Client: How does a binder grip a site made mostly of loops, rich in proline and small hydrophobic groups, with little charge? My target is a bacterial 4-fold beta flower domain-containing protein, and my binder is a nanobody.

The target sequence is: MEPIFDRNGRTLGWLRDEVILDTNNRNRAFIRDESVYTYQGQYLGRFNKGFFRDRHGNSVAFIQGASGGPITPIPEIPPIPPIPPISPIPPIPQIPPIPPISSLGWSTLSWEQFLVP

The starting nanobody is: EVQLVESGGGLVQPGGSLTLSCAASGFTISSYLSAWYRQAPGKKRELVAGIDANGRTQYMDSVKGRFTISRDNAKNSVYLQMNSLRAEDTAVYYCATEYRDYDGDELVGSYDLWGQGTLVTVSS

Predicted starting complex, target first:
């Protein structure tokens, strides 16, 4: 699993096989074709080149090795990941909007705000 | 047909200056995120400077204050002004743009478009 970090390098959760887990080991979202969705199939934003991006192309979070966005901090040493639960079967997602052009800026959204449609 | 063509590389003495140019054809460069990368022999390609569609700029620490990225929309070009050049700036410099290919309103492709590179040598 890859840790997900905020703009300050703090751990927000985990990325496993295109599933987004929070720090409470809950399945929060899934990725399909570089788009991020809730388990109700609602579009949240983009994941590409290691950045999670809002609807304006600004970055909310990153994984190690991210490029094409803001300069990332040196992240904290993440906690030991829990044993993940069995992931739900993802629904058929909504048709995503045209992806925005990536920016070099950080989003004003918090991670929890990003995860809400 | 879309492409990026770099120019302006050459041999320069330490402390000298060069301006690199990146001319875009087939698309409007100001609508996209563009960046200069460089690759020295035996090293990984590294981001030098970037400029996004909103005009935000970003620089790697070692070039900050010495290099300036800019854009000229009338010439459909991105530039890298390099001042106070050092031996460690010797590299092949590449222009890259995060390109989106549309057919009407439908996205049909998304990829990084790269130039062929221009060599900068900083040597006595």
């Amino acid at each position: 699993m890859e840790p997900i970090f905020d703009r300050n390098g703090r751990t927000l959760g985990w990325l496993r096989d295109e599933v987004i887990l929070d720090t409470n080991n809950r399945n929060r979202a899934f990725i399909r074709d570089e788009s991020v969705y809730t388990y109700q199939g609602q579009y949240l934003g983009r994941f590409n080149k290691g950045f999670f991006r809002d609807r304006h192309g600004n970055s909310v979070a990153f994984i190690q090795g991210a490029s094409g966005g803001p300069i990332t901090p040196i992240p904290e040493i993440p906690p030991i990941p829990p044993i993940p639960p069995i992931s739900p079967i993802p629904p058929i997602p909504q048709i995503p909007p045209i992806p925005p052009i990536s920016s070099l800026g950080w989003s004003t959204l918090s991670w929890e705000q990003f995860l809400v449609p | 047909e879309v492409q990026l063509v770099e120019s302006g590389g050459g041999l320069v003495q330490p402390g000298g200056s060069l301006t690199l140019s990146c001319a875009a054809s087939g698309f409007t460069i100001s609508s996209y995120l563009s960046a200069w990368y460089r690759q020295a022999p035996g090293k990984k390609r590294e981001l030098v400077a970037g400029i996004d569609a909103n005009g935000r700029t970003q620089y790697m620490d070692s070039v900050k204050g010495r290099f300036t990225i800019s854009r000229d929309n009338a010439k459909n070009s991105v530039y890298l002004q390099m001042n106070s050049l050092r031996a460690e700036d010797t590299a092949v410099y590449y222009c890259a743009t995060e390109y989106r290919d549309y057919d009407g309103d439908e996205l049909v492709g998304s990829y990084d478009l790269w130039g062929q590179g221009t060599l900068v040598t900083v040597s006595s």

Consultant: Proline offers a nonpolar ring and a carbonyl oxygen but no backbone NH, so the problem is to cover nonpolar surface while satisfying the polar groups around it. All structures and outcomes here are computed predictions, not laboratory measurements. Numbering runs sequentially along each chain, without an antibody scheme, and each variant is compared with the running best.

Client: What does Y32F do in CDR1?

Consultant: The predicted effect is neutral, so the starting design remains the running best. Either ring rests against target Ile101, which suggests that the tyrosine hydroxyl adds little.

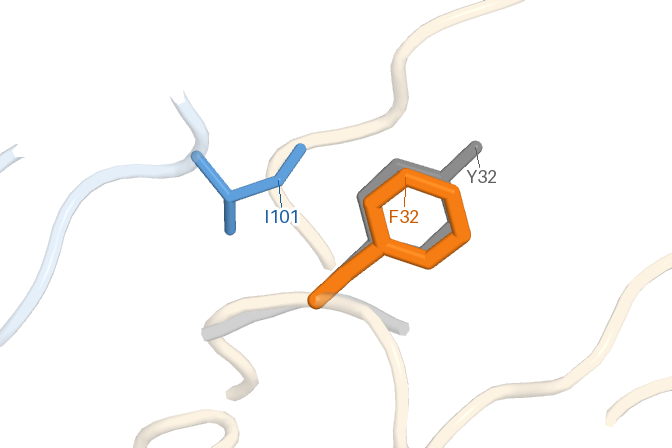
Y32F beside target Ile101, with the old side chain in gray, the new one in orange and the target in blue. Dashes in these pictures mark polar contacts in a single prediction; only those that persist from model to model count as bonds in the text.

Client: And R56T, in CDR2?

Consultant: The modelled interaction is about as strong as before, and the swap is not kept. Arginine lies against target Leu104 and Gly105, whereas threonine only grazes Leu104. In this background, the reduced contact has no evident cost.

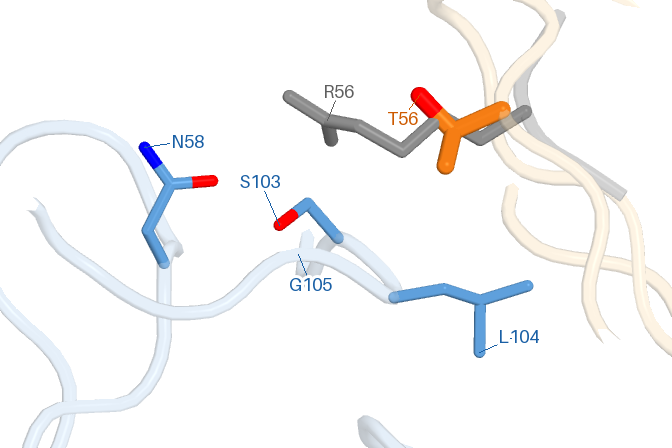
R56T with target Asn58, Ser103, Leu104 and Gly105.

Client: What about Q58K, also in CDR2?

Consultant: The modelled interaction gets weaker, so glutamine stays. It sits against target Pro70, Ile71 and Leu104. A charge may suit those nonpolar neighbours poorly, but the lysine variant cannot be placed reliably, so its contacts are unknown.

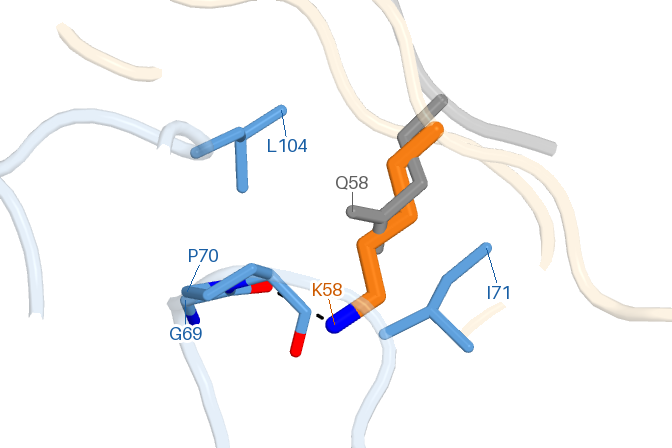
Q58K with target Gly69, Pro70, Ile71 and Leu104.

Client: How does L107Y fare in CDR3?

Consultant: The modelled interaction gets much stronger, and this variant becomes the running best. Leucine meets only target Pro99, while tyrosine reaches Ile98 as well. Aromatic faces often stack well on proline rings, a plausible source of the gain.

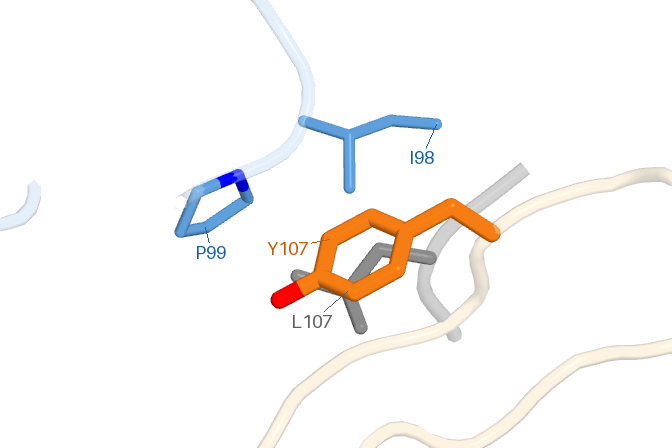
L107Y with target Ile98 and Pro99.

Client: What happens with R100Y in the same loop?

Consultant: The predicted effect is strongly positive, so the running best now carries both L107Y and R100Y. Arginine hydrogen-bonds to the backbone of target Pro99 and Pro100 and leans on Ile101. Tyrosine lies along all three, and hydrogen-bonds to the target backbone at Pro100 and Ser102 and to the Ser102 side chain.

Binder Glu98 gives up its own bond to the target Ser102 backbone. That loss seems outweighed by a residue whose ring covers the prolines while it also satisfies polar groups.

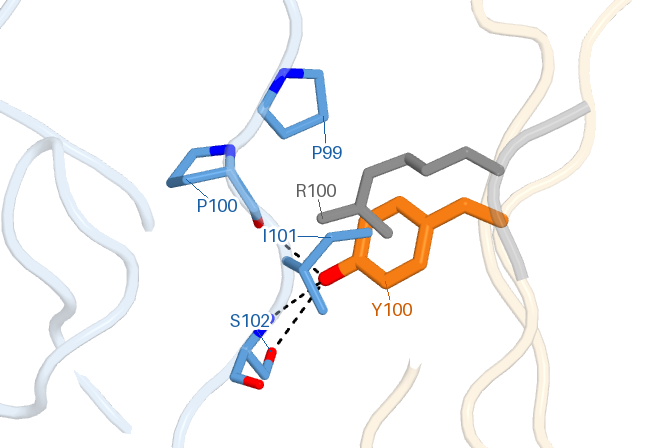
R100Y with target Pro99, Pro100, Ile101 and Ser102.

Client: And L33Y, in CDR1?

Consultant: The modelled interaction gets much weaker, and leucine is retained. Both side chains contact target Gly68 and Leu104, but the surroundings shift. Binder Tyr32 leaves target Ile101, binder Gln58 loses its bond to the target Ile71 backbone, and binder Tyr100 trades packing on target Pro100 for Ile98. New bonds to the target backbone at Pro99 and Ser102 do not make up the difference. The larger ring probably disturbs the overall fit.

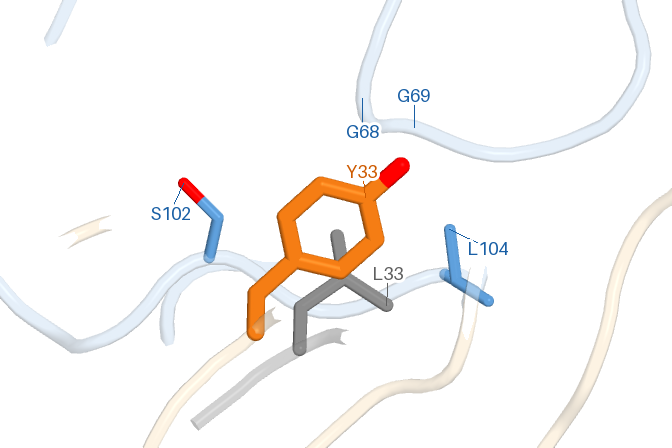
L33Y with target Gly68, Gly69, Ser102 and Leu104.

Client: What does Y107M give?

Consultant: A large negative predicted effect, so tyrosine stays. Methionine still meets target Pro99, just as tyrosine does in the running best, so the contacts alone do not explain this. A flexible chain may cover proline less well than a flat ring.

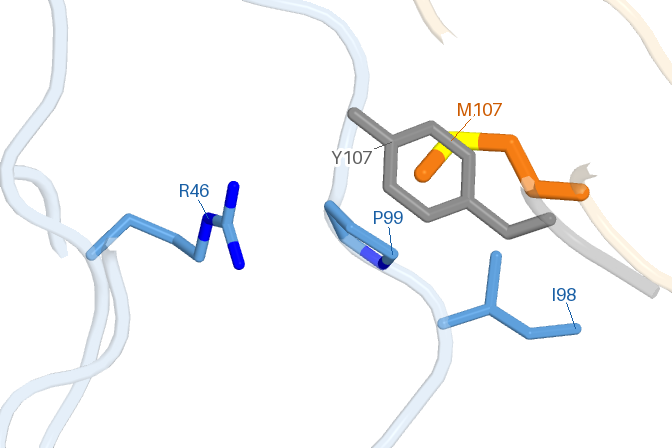
Y107M with target Arg46, Ile98 and Pro99.

Client: How about R56G?

Consultant: This swap makes the modelled interaction much weaker and is dropped. Arginine's packing against target Leu104 and Gly105 dwindles to a faint touch on Leu104. Threonine shed similar contact without penalty in the starting design, so glycine's flexibility or the changed background may matter.

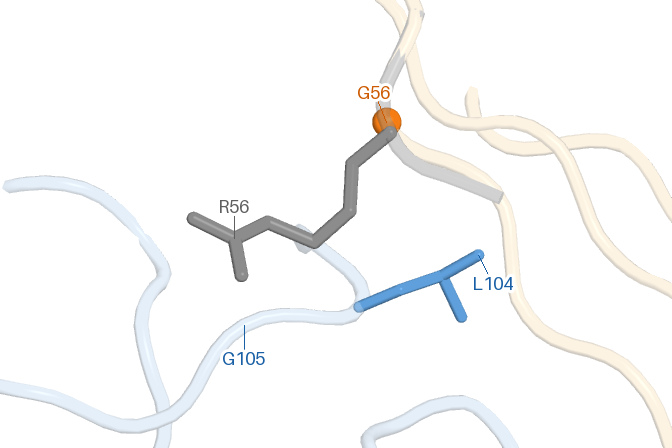
R56G with target Leu104 and Gly105.

Client: What comes of D105P in CDR3?

Consultant: Its predicted effect is strongly negative, and aspartate remains. Aspartate only brushes target Ile98 and proline makes no lasting contact, but binder Tyr107 also comes off target Pro99. Proline's constrained backbone may reshape the loop that presents that ring.

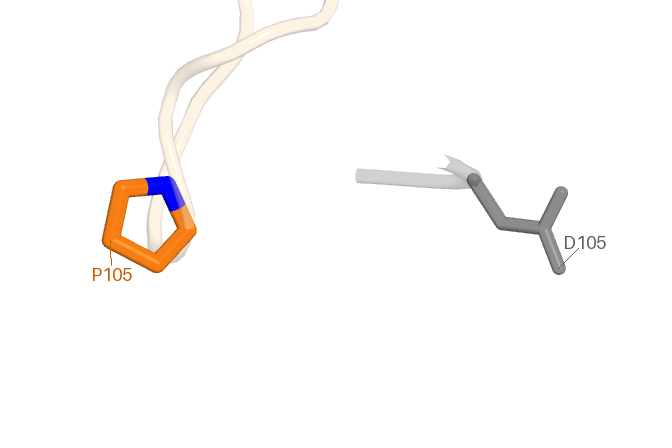
D105P with the old binder laid onto the new pose and no target residue close enough to draw.

Client: And E98D, elsewhere in CDR3?

Consultant: The modelled interaction gets much weaker, so glutamate is kept. Both acids form a salt bridge with target Lys49 and a hydrogen bond with target Ser102. However, binder Gln58 loses a bond that it makes in the running best to the target Gly69 backbone. Reaching the same partners with a shorter side chain may pull the binder out of position.

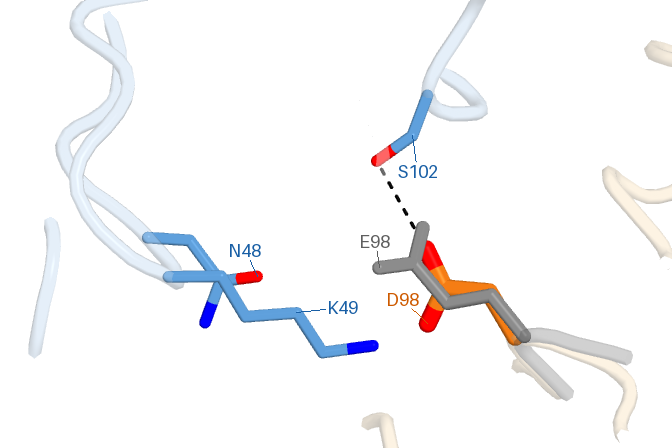
E98D with target Asn48, Lys49 and Ser102.

Client: What does Y107F do?

Consultant: The modelled interaction is essentially unchanged, and the running best keeps tyrosine. Phenylalanine also rests on target Pro99. Taken with the methionine variant, this suggests that the aromatic ring matters and the hydroxyl is dispensable.

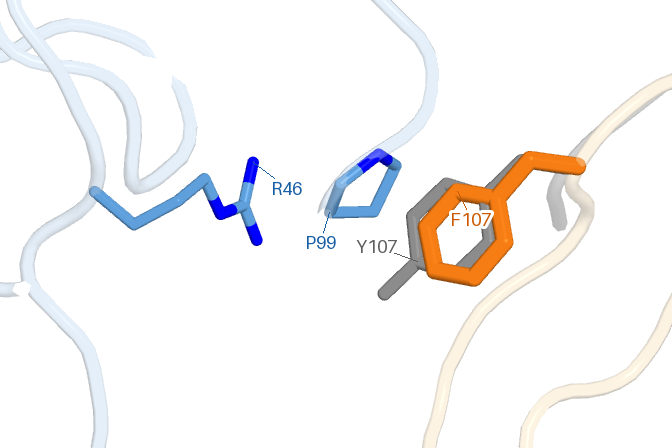
Y107F with target Arg46 and Pro99.

Client: How does R56N compare?

Consultant: The predicted effect is negative, so arginine stays. Asparagine only skims target Leu104 and Gly105, where arginine lies against both. Its shorter reach may be a handicap in this background.

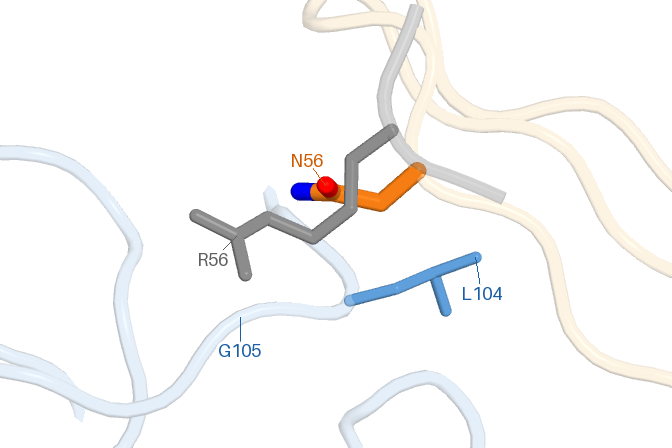
R56N with target Leu104 and Gly105.

Client: What about D52M in CDR2?

Consultant: With that swap the modelled interaction gets much weaker, and it is set aside. Methionine preserves the packing on target Ser103 and Leu104 but lacks aspartate's hydrogen bond to the Leu104 backbone. Binder Arg56 also loses its packing, and binder Gln58 moves a backbone bond from target Gly69 to Leu104.

Although binder Glu98 and Tyr100 gain bonds to the target backbone, the short, polar aspartate seems better able to hold CDR2 in place.

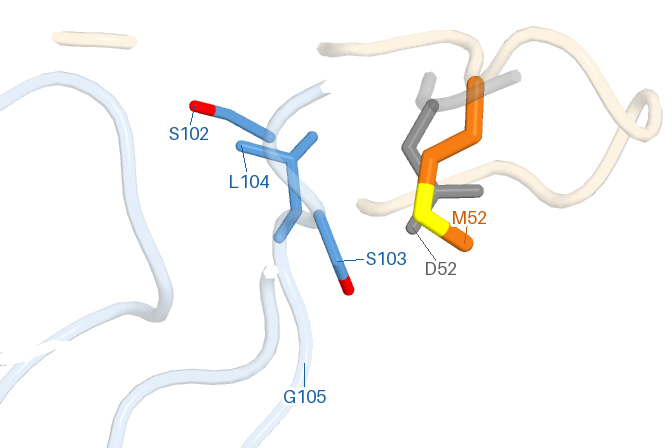
D52M with target Ser102, Ser103, Leu104 and Gly105.

Client: And D105E?

Consultant: The predicted effect is neutral, leaving the running best as it is. Aspartate's slight touch on target Ile98 gives way to no consistent contact. The contrast with proline suggests that this position matters more for loop shape than for touching the target.

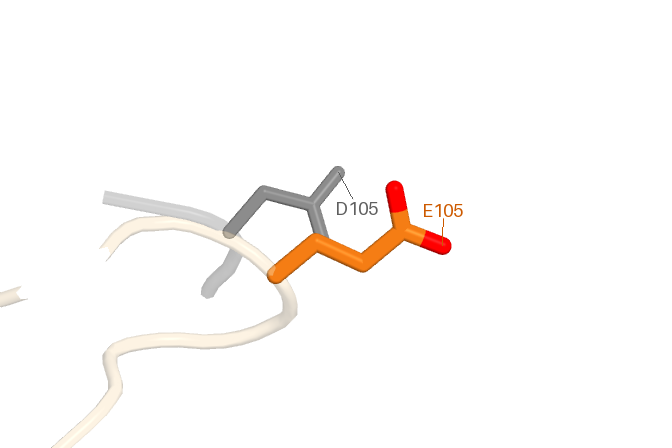
D105E, with no target residue near enough to be shown.

Client: What does Y59F change in CDR2?

Consultant: The modelled interaction holds level, and the swap is not carried forward. Both rings make only glancing contact with target Ile71, so the hydroxyl probably has little to do at the interface.

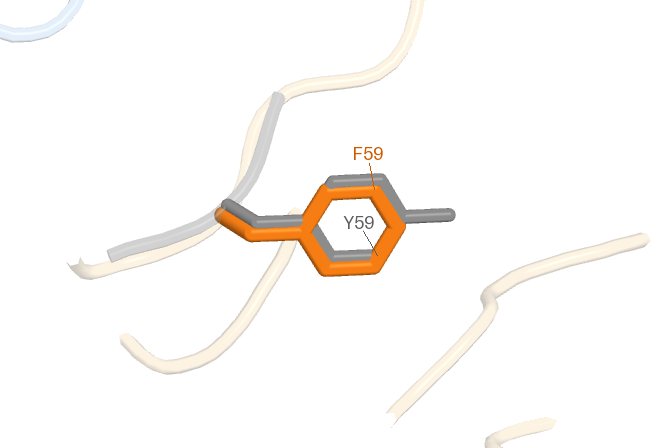
Y59F, with no target residue within drawing range.

Client: How does R56Y fare?

Consultant: The modelled interaction gets weaker, and arginine again remains. Despite its size, tyrosine just grazes target Leu104 and does not reproduce arginine's packing there or on Gly105. Bulk alone appears insufficient.

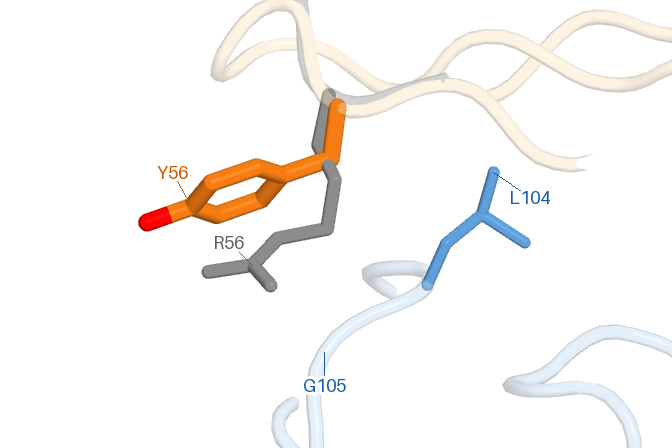
R56Y with target Leu104 and Gly105.

Client: What happens with G50R in CDR2?

Consultant: The predicted effect is large and negative, so glycine stays. Glycine scarcely reaches target Leu104, whereas arginine presses against it and hydrogen-bonds to the target Gly69 backbone. Meanwhile, binder Gln58 loses its bond to the target Ile71 backbone, and binder Tyr100 its bond to the target Ser102 side chain. The added bulk probably crowds out better interactions.

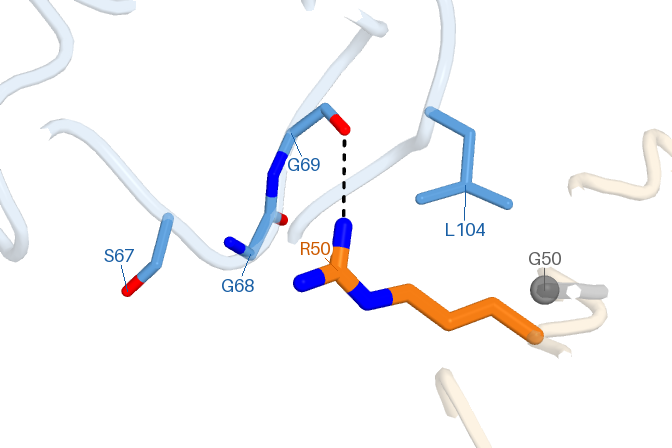
G50R with target Ser67, Gly68, Gly69 and Leu104.

Client: And Y107N?

Consultant: The modelled interaction gets much weaker, and tyrosine is retained. Asparagine gives up the packing on target Pro99 and finds no stable partner, while binder Gln58 switches a backbone bond from target Gly69 to Leu104. A small polar amide seems a poor substitute for an aromatic face.

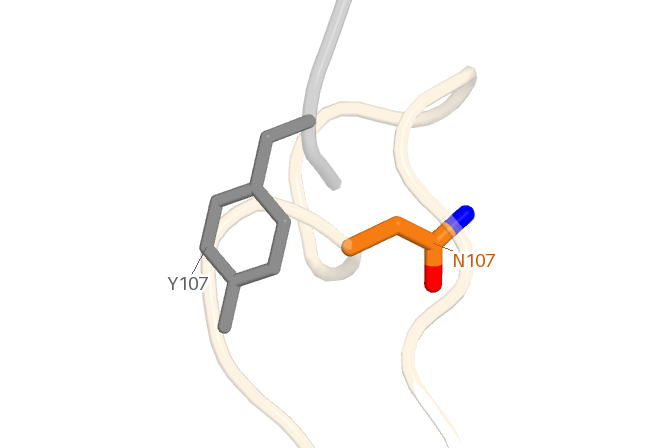
Y107N with the old binder laid onto the new pose and no target residue close enough to draw.

Client: Which design is best overall?

Consultant: The one carrying L107Y and R100Y. Its modelled interaction is much stronger than that of the starting design, and its interface is predicted with confidence.

Its sequence is: EVQLVESGGGLVQPGGSLTLSCAASGFTISSYLSAWYRQAPGKKRELVAGIDANGRTQYMDSVKGRFTISRDNAKNSVYLQMNSLRAEDTAVYYCATEYYDYDGDEYVGSYDLWGQGTLVTVSS

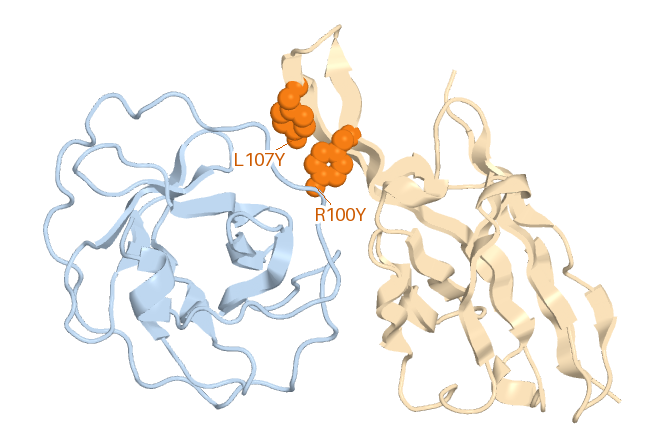
The whole final complex, with the target in pale blue, the binder in pale orange and the side chains changed by R100Y and L107Y as orange spheres.

Client: So what does this target want from a binder?

Consultant: The predictions favor aromatic rings along the target's stretch from Ile98 to Ile101. That means tyrosine at binder position 100, for both packing and hydrogen bonds, and tyrosine or phenylalanine at 107 and 32. Binder Tyr102 covers target Ile98, though no variant tests it. Binder Glu98 and the likewise untested Asp112 pair with target Lys49, and at binder position 98 the longer acid is preferred.

Around target Leu104 and the loop from Gly68 to Ile71, they favor keeping binder Leu33 and Gly50 compact, with binder Asp52 and Gln58 bonding to the target backbone. Arginine is the best-supported choice at binder position 56, although threonine matches it in the starting design.

On the binder, they argue against extra bulk at 33 or 50, methionine at 52, lysine at 58, proline at 105, nonaromatic residues at 107, and glycine, asparagine or tyrosine at 56. Above all, they favor rings that cover the target's prolines while leaving the CDR2 hydrogen bonds in place.